The target was the SUKH-4 immunity protein from Streptomyces: MSPKLTYAIQSLKGLRNDPARRFLGDVGLPADNLLFGFAEPIARQVEAYGSEREFIRVGESGDDEEFCVDIDTGEVVCINLADASVWHVSESPEKFLACLEEFTSRYPYGESASELEDREVMANTLKEALLAIDATVFDEDPGYWYTILGDVAIGDYSEE

The starting design was a 64-residue minibinder: NPISKKAIEKVLKKTEEMFKYQHKLREKRYKEEGKEITEEDVEKTLEHAERYMTRKLRKLEKEQ

The predicted pose of the binder on its target:
């Protein structure tokens, strides 16, 4: 279990979804994770699927990609700031945390000399584990978790 | 020069490997669902590949 950081209640004021706000304030998200960088909340507005959606940033996925929570639904998304595209990540922050922990608990995904077939099995096993946590994580193709599965299969998360 | 030719070639190769894998998964799923790959699927795949490659290249720029 990696240490978690909670979000200050006043920084979550715009988050109208009560379960998401309580989870982020009481439990939090990882301070240090392979896929998630903790970040101070920032309000984001992005047009998606024909309407403007409001989010609060909770983390970073690396270069110009941010994890955000939909202020009304609690959905976790990944927003690419370069083109404003939005990918579904998880239906809630609680399930998102569980998926992050599941991914990390299996790291490393094979040795540096592992065969492609072995890494594809590891990716498929990860896929089933994530679906057991959050049935929505593969609703989009292409999508966030499909990309992570691909990174596993091509060796990006193998032992160095 | 922030990015070498060799580093760019590595990103292109990884992008190719990623999308061969994604194509294999999509084909299997589509067969199970009785679906055909459409022109829209191809367009989405190309957009995904561009996003993926851009992310990898940005990472290399920061490391150089």
């Amino acid at each position: 279990m990696s240490p978690k950081l909670t979000y200050a209640i006043q920084s979550l004021k715009g988050l109208r979804n009560d379960p998401a706000r309580r989870f982020l304030g009481d439990v939090g998200l990882p301070a240090d994770n392979l896929l998630f960088g903790f970040a101070e909340p920032i309000a984001r507005q992005v047009e998606a699927y024909g309407s403007e959606r409001e989010f609060i940033r909770v983390g970073e996925s690396g270069d110009d990609e941010e994890f955000c929570v939909d202020i009304d639904t609690g959905e976790v998304v990944c927003i690419n700031l370069a083109d404003a595209s939005v990918w579904h990540v998880s239906e809630s922050p609680e399930k998102f945390l569980a998926c992050l922990e599941e991914f990390t608990s299996r790291y490393p995904y094979g040795e540096s000399a592992s065969e492609l077939e072995d890494r594809e099995v590891m990716a498929n096993t990860l896929k089933e584990a994530l679906l057991a946590i959050d049935a929505t994580v593969f609703d989009e193709d292409p999508g966030y978790w499909y990309t992570i599965l691909g990174d596993v299969a091509i060796g990006d998360y193998s032992e160095e | 020069n922030p990015i070498s030719k060799k580093a760019i070639e590595k990103v292109l190769k990884k992008t190719e490997e990623m999308f061969k894998y994604q194509h294999k998964l999509r084909e299997k799923r589509y067969k199970e669902e009785g679906k055909e790959i459409t022109e829209e699927d191809v367009e989405k795949t190309l957009e995904h590949a561009e996003r993926y490659m851009t992310r990898k290249l940005r990472k290399l720029e920061k490391e150089q």

Every structure and every verdict on binding here came from computation, not from experiment.

We began with K62R, on the binder's second helix, where the lysine formed a salt bridge with the target's D63. Honestly, the K62R mutant looked like a wash in the prediction. The arginine only grazed D63, which suggested that this bridge mattered little. The starting design remained the reference, meaning the best design so far.

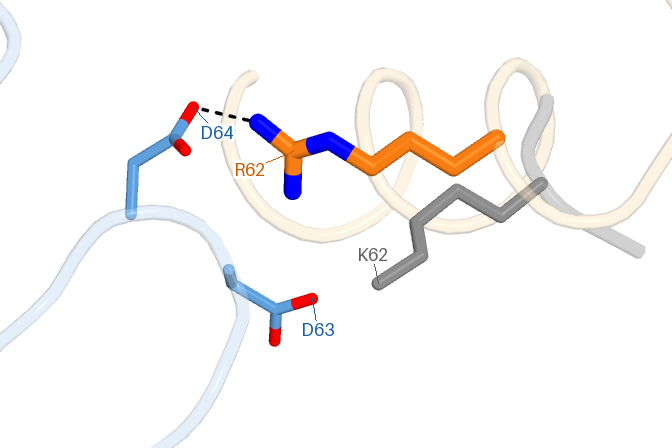
Here is K62R near target residues D63 and D64, with the old side chain in gray, the new one in orange and the target's residues in blue. The close-ups each come from a single predicted structure, whose polar contacts are dashed; the discussion ignores those that don't recur across predictions.

Next came R51L, also on the second helix. The arginine had a salt bridge to the target's E65, hydrogen-bonded to its S85, and rested against its N80 and W87. Under R51L, the modelled interface became neither stronger nor weaker. The leucine leaned on the target's D83, while the binder's R55 picked up N80, D83 and S85, perhaps covering for its missing neighbour.

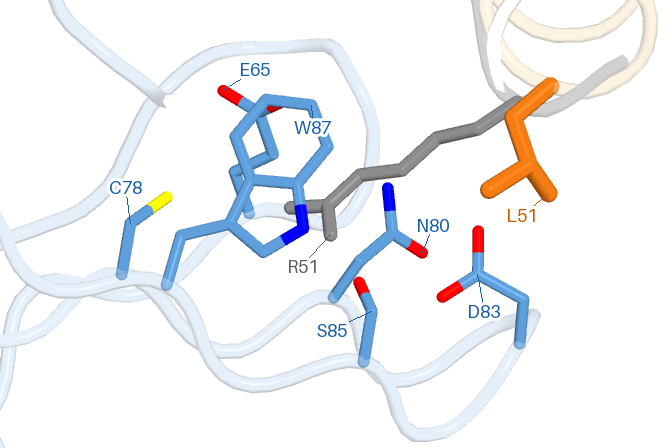
R51L is shown among target residues E65, N80, D83, S85 and W87.

Round three tried R29A on the first helix. This arginine paired with the target's D141 and hydrogen-bonded to its Y146, but also sat near its positively charged K127. The R29A variant's predicted affinity probably stayed level with the reference. Alanine made no lasting contact, so relief from charge repulsion may have offset the lost bonds.

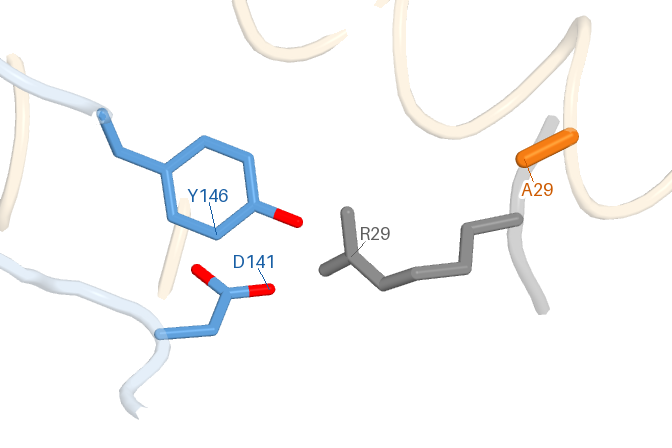
R29A appears beside target residues D141 and Y146.

R51N returned to the arginine that reached the target's E65, N80, S85 and W87. The computed interaction made by the R51N variant kept the strength of the reference. Asparagine had no stable hold on the target, so this result, like the leucine one, suggested that the arginine was dispensable.

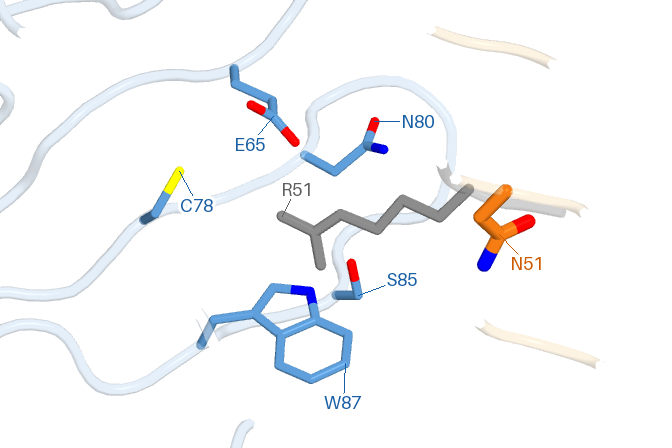
R51N is drawn with target residues E65, N80, S85 and W87.

Then came R58K, at a second-helix arginine salt-bridged to the target's D64. The binder bearing R58K was predicted to perform like the reference. Lysine made the same bridge, so either positive side chain seemed to serve.

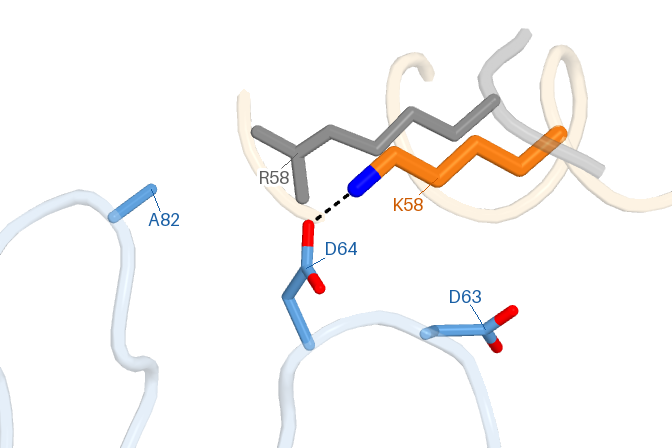
This view shows R58K with target residues D63, D64 and A82.

Y21F removed the hydroxyl from a first-helix tyrosine lying against the target's E120, L149, G150 and A153. Honestly, the modelled Y21F mutant looked no better and no worse. Phenylalanine kept those partners and added the target's A123. The ring, rather than its hydroxyl, presumably did the work on this largely nonpolar patch.

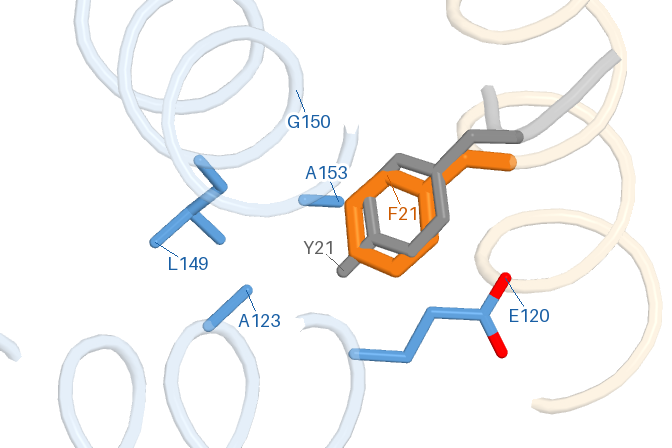
Y21F is shown against target residues E120, A123, L149, G150 and A153.

With K62A we revisited the lysine that paired with the target's D63. Under K62A, the interface was predicted to become neither stronger nor weaker. Alanine lost touch with the target, again suggesting that this salt bridge near the binder's end contributed little.

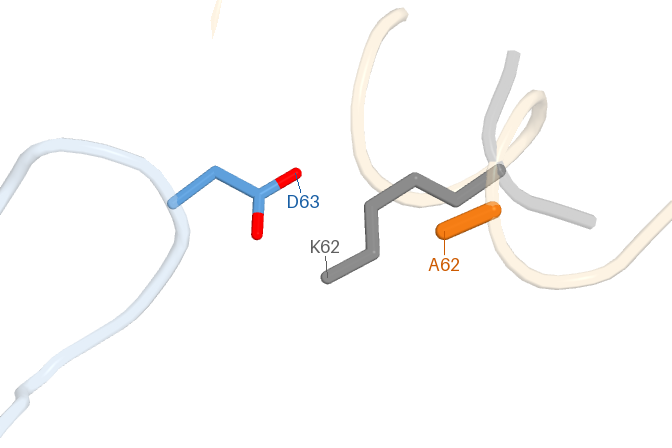
K62A appears with target residue D63.

Round eight made the substitution E17V on the first helix, where the glutamate rested on the target's I154. The E17V variant's computed affinity probably sank below the reference. Valine still touched I154 and even reached the target's L116, so the contacts did not explain the loss. One possibility was that valine, which branches right next to the backbone, sat poorly in the helix.

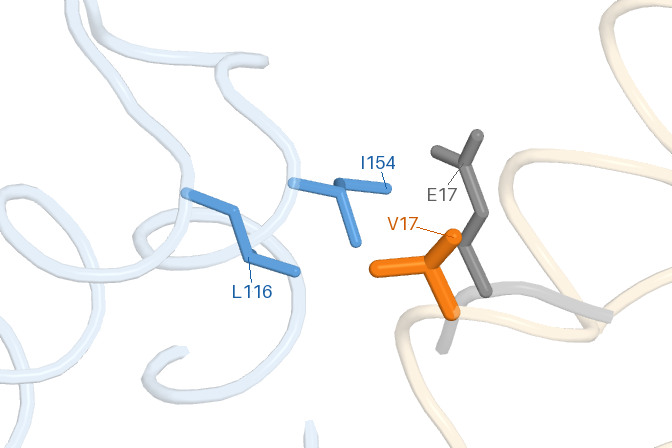
E17V is drawn with target residues L116 and I154.

K59M replaced a second-helix lysine that only brushed the target's D63. In the model, the K59M variant's interaction held the strength of the reference. Methionine brushed D63 just as lightly, so there was apparently little to gain or lose. The starting design was still the reference.

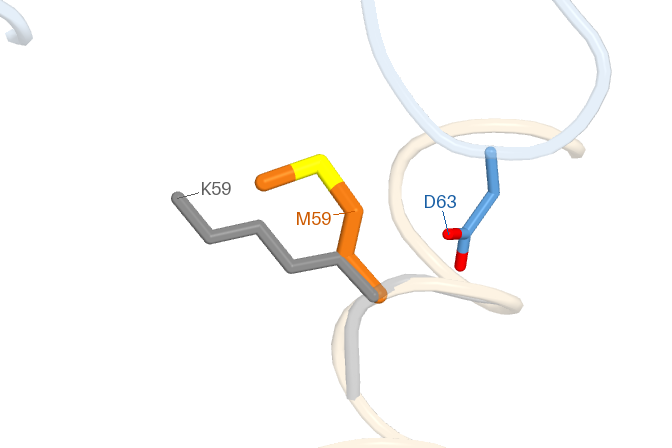
Here K59M is seen near target residue D63.

Next was M18Q, on the first helix, where methionine lay across the target's T147, G150 and D151. The binder bearing M18Q outperformed the reference in the prediction. Glutamine stayed against G150 and hydrogen-bonded to D151. Elsewhere, the binder's Y21 gained a hydrogen bond to the target's N124, and the binder's H48 gained one to the backbone of T147, although some packing was lost. An amide probably suited the neighbouring carboxylate better than methionine, which cannot donate a side-chain hydrogen bond. M18Q was carried forward as the new reference.

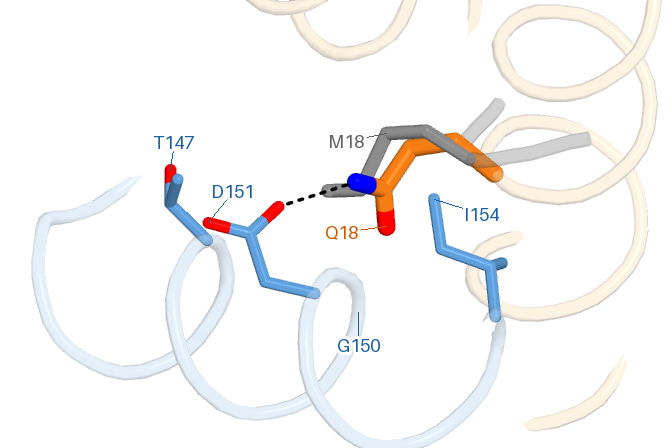
M18Q is shown with target residues T147, G150, D151 and I154.

On that background came Q22H, one helical turn along, where glutamine hydrogen-bonded to the backbone of the target's Y146. Honestly, the Q22H mutant looked like a draw in the calculation. Histidine lay against Y146 without that bond, and the binder's H48 lost part of its contact with the target's T147. The new packing may have balanced those losses, and the substitution was not kept.

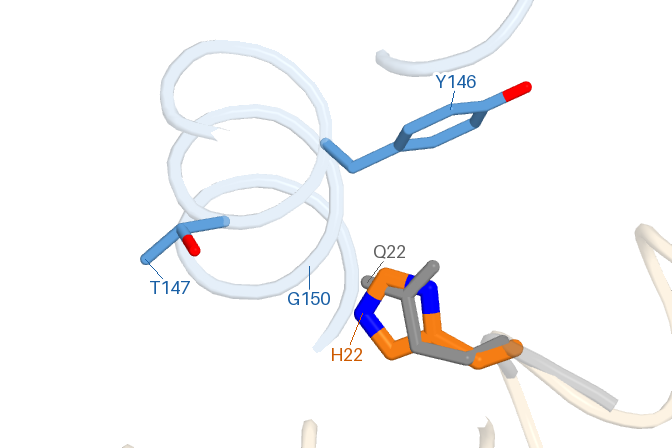
Q22H appears beside target residues Y146, T147 and G150.

K56Y changed a second-helix lysine that formed a salt bridge with the target's D156. Under K56Y, the predicted interface became weaker. Tyrosine hydrogen-bonded to the target's D151 and pressed against its I154 and D156, while the binder's H48 lost its hydrogen bonding to the target's T147. A bulky neutral ring was probably a poor trade for a positive charge beside this acidic patch.

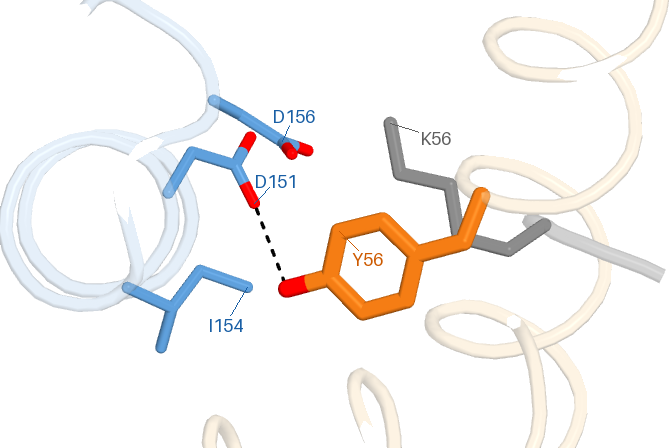
K56Y is drawn among target residues D151, I154 and D156.

Round thirteen tried Y52R, on the same helix. In the reference, this tyrosine nestled against the target's D151 and I154 and hydrogen-bonded to its D156. The Y52R variant's expected affinity probably sank far below the reference. Arginine formed salt bridges with both aspartates but gave up the ring's packing. Complementary charge, it seemed, could not replace the fit of the tyrosine.

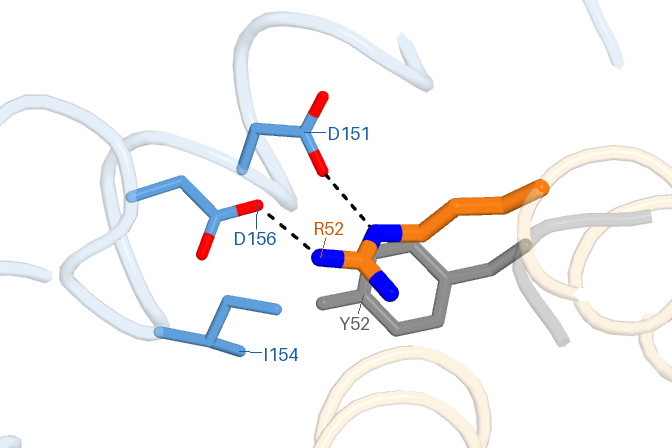
This view shows Y52R with target residues D151, I154 and D156.

Y52F altered the same tyrosine, keeping the ring that met the target's D151 and I154 and removing the hydroxyl that bonded to its D156. The modelled interaction made by the Y52F variant lost a great deal of strength against the reference. Phenylalanine held on to I154 alone. Taken with the arginine result, this suggested that the position needed an aromatic ring and a hydrogen-bonding tip together.

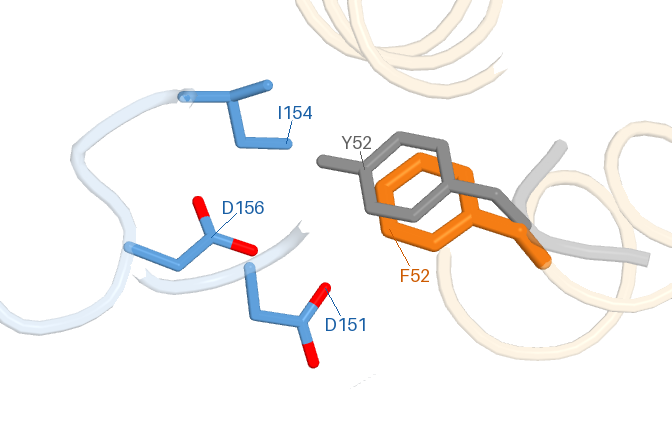
Y52F is shown beside target residues D151, I154 and D156.

E17L took us back to the first-helix glutamate resting on the target's I154. The binder bearing E17L was predicted to outperform the reference. Leucine also rested on I154, and among other shifts, the binder's Q18 gained a hydrogen bond to the target's T147 backbone and the binder's Q22 settled against the target's Y146. Leucine plausibly gave I154 a nonpolar partner while suiting a helix better than valine, though valine had been tried without M18Q. The reference now carried both M18Q and E17L.

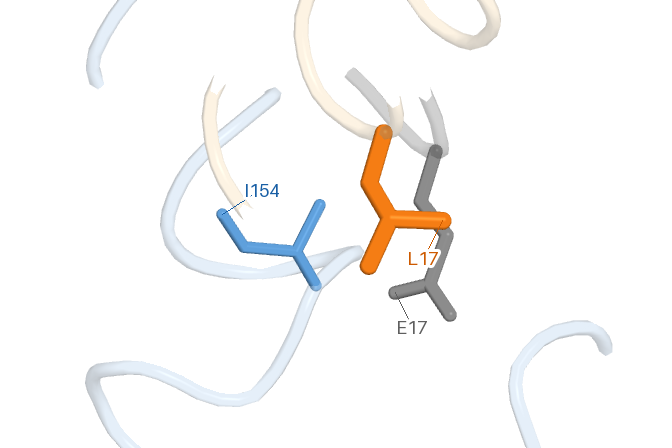
E17L appears next to target residue I154.

Q22H then came up again, this time with the glutamine both touching the target's Y146 and hydrogen-bonding to its backbone. Honestly, the computed Q22H mutant looked like a step backward. Histidine kept both kinds of contact, so these offered no explanation. A substitution that had been neutral before E17L appeared costly after it, a caution against carrying verdicts from one background to another.

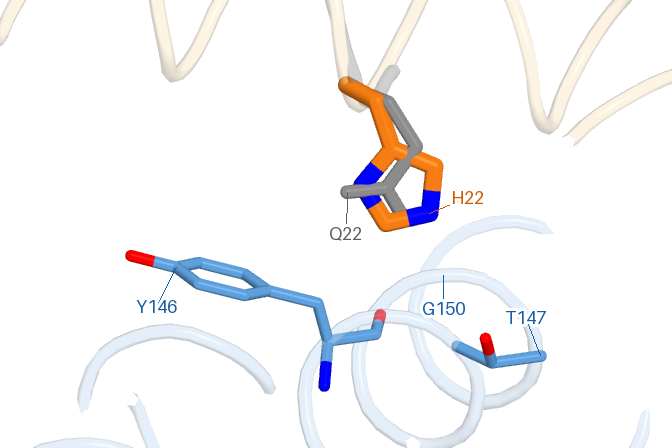
Q22H is drawn on the E17L and M18Q background with target residues Y146, T147 and G150.

A49G changed a second-helix alanine that had no lasting contact with the target. Under A49G, the modelled interface became weaker. Glycine made no lasting contact either, and the binder's R58 slipped off the target's A82. Because glycine makes a backbone more flexible, it may have loosened the helix that presented the binder's H48 and Y52.

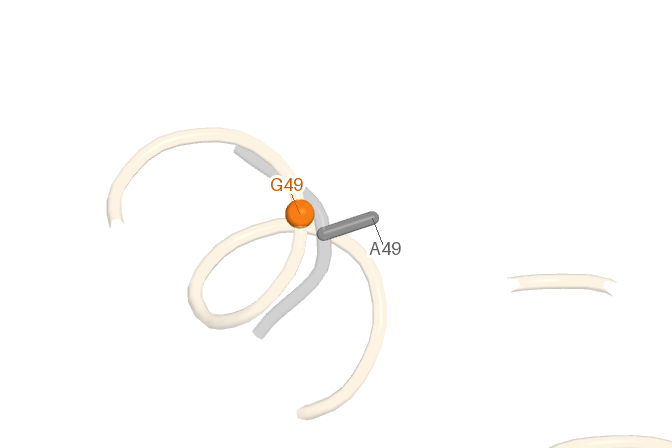
A49G is shown with no target residue close enough to draw.

E33K reversed the charge of a first-helix glutamate that also had no steady partner on the target. The E33K variant's predicted affinity probably fell below the reference. Lysine found no partner either, but contacts shifted elsewhere: the binder's Y21 and E47 gained some, while its Q18, Q22 and H48 lost some. The cause was unclear, though a changed charge balance within the binder could have contributed.

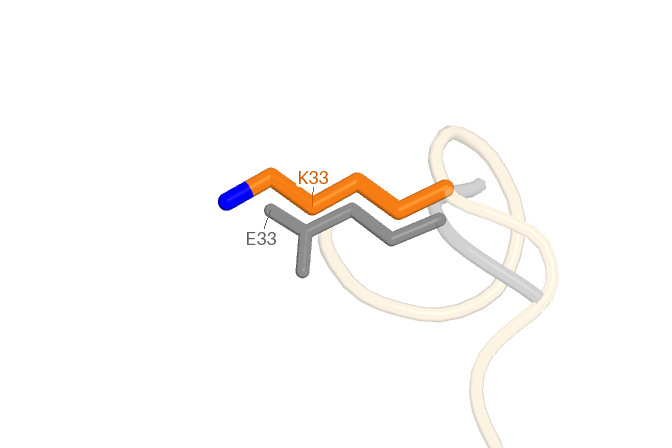
E33K appears with no target residue near enough to include.

The best design overall therefore carried E17L and M18Q, and it was predicted to bind far better than the start, with a confidently modelled interface.

Its sequence was: NPISKKAIEKVLKKTELQFKYQHKLREKRYKEEGKEITEEDVEKTLEHAERYMTRKLRKLEKEQ

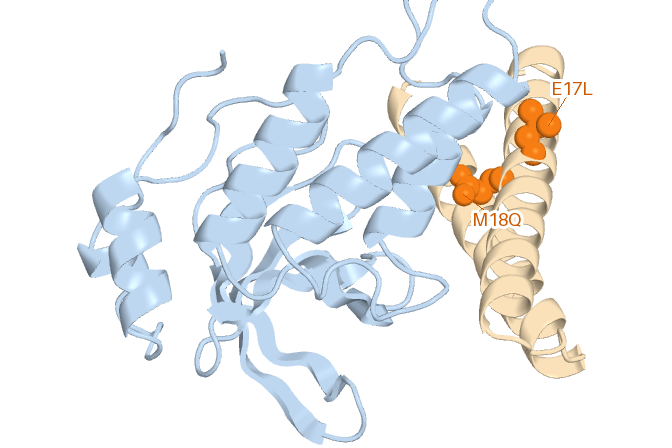
The whole final complex shows the target in pale blue and the binder in pale orange, with the binder's L17 and Q18 side chains as orange spheres.

So what did this target want from a binder? The predictions favored a close chemical match to the target's stretch from Y146 to D156. On the binder's first helix, that meant a helix-friendly nonpolar leucine at 17 against the target's I154, and a hydrogen-bonding glutamine at 18 facing its D151 and T147. Either tyrosine or phenylalanine served at 21, while glutamine was the safer choice at 22. On the second helix, the predictions strongly favored tyrosine at 52, apparently for both ring and hydroxyl, and preferred a positive lysine to tyrosine at 56.

Positive side chains also faced the target's acidic D63 to E65, but binder positions 51, 58, 59 and 62 each tolerated the single substitutions tried, as did 29 on the other helix. What the predictions disfavored was replacing the binder's Y52 above all, along with valine at 17, glycine at 49 and a charge reversal at 33. Even positions with no steady contact with the target seemed to matter.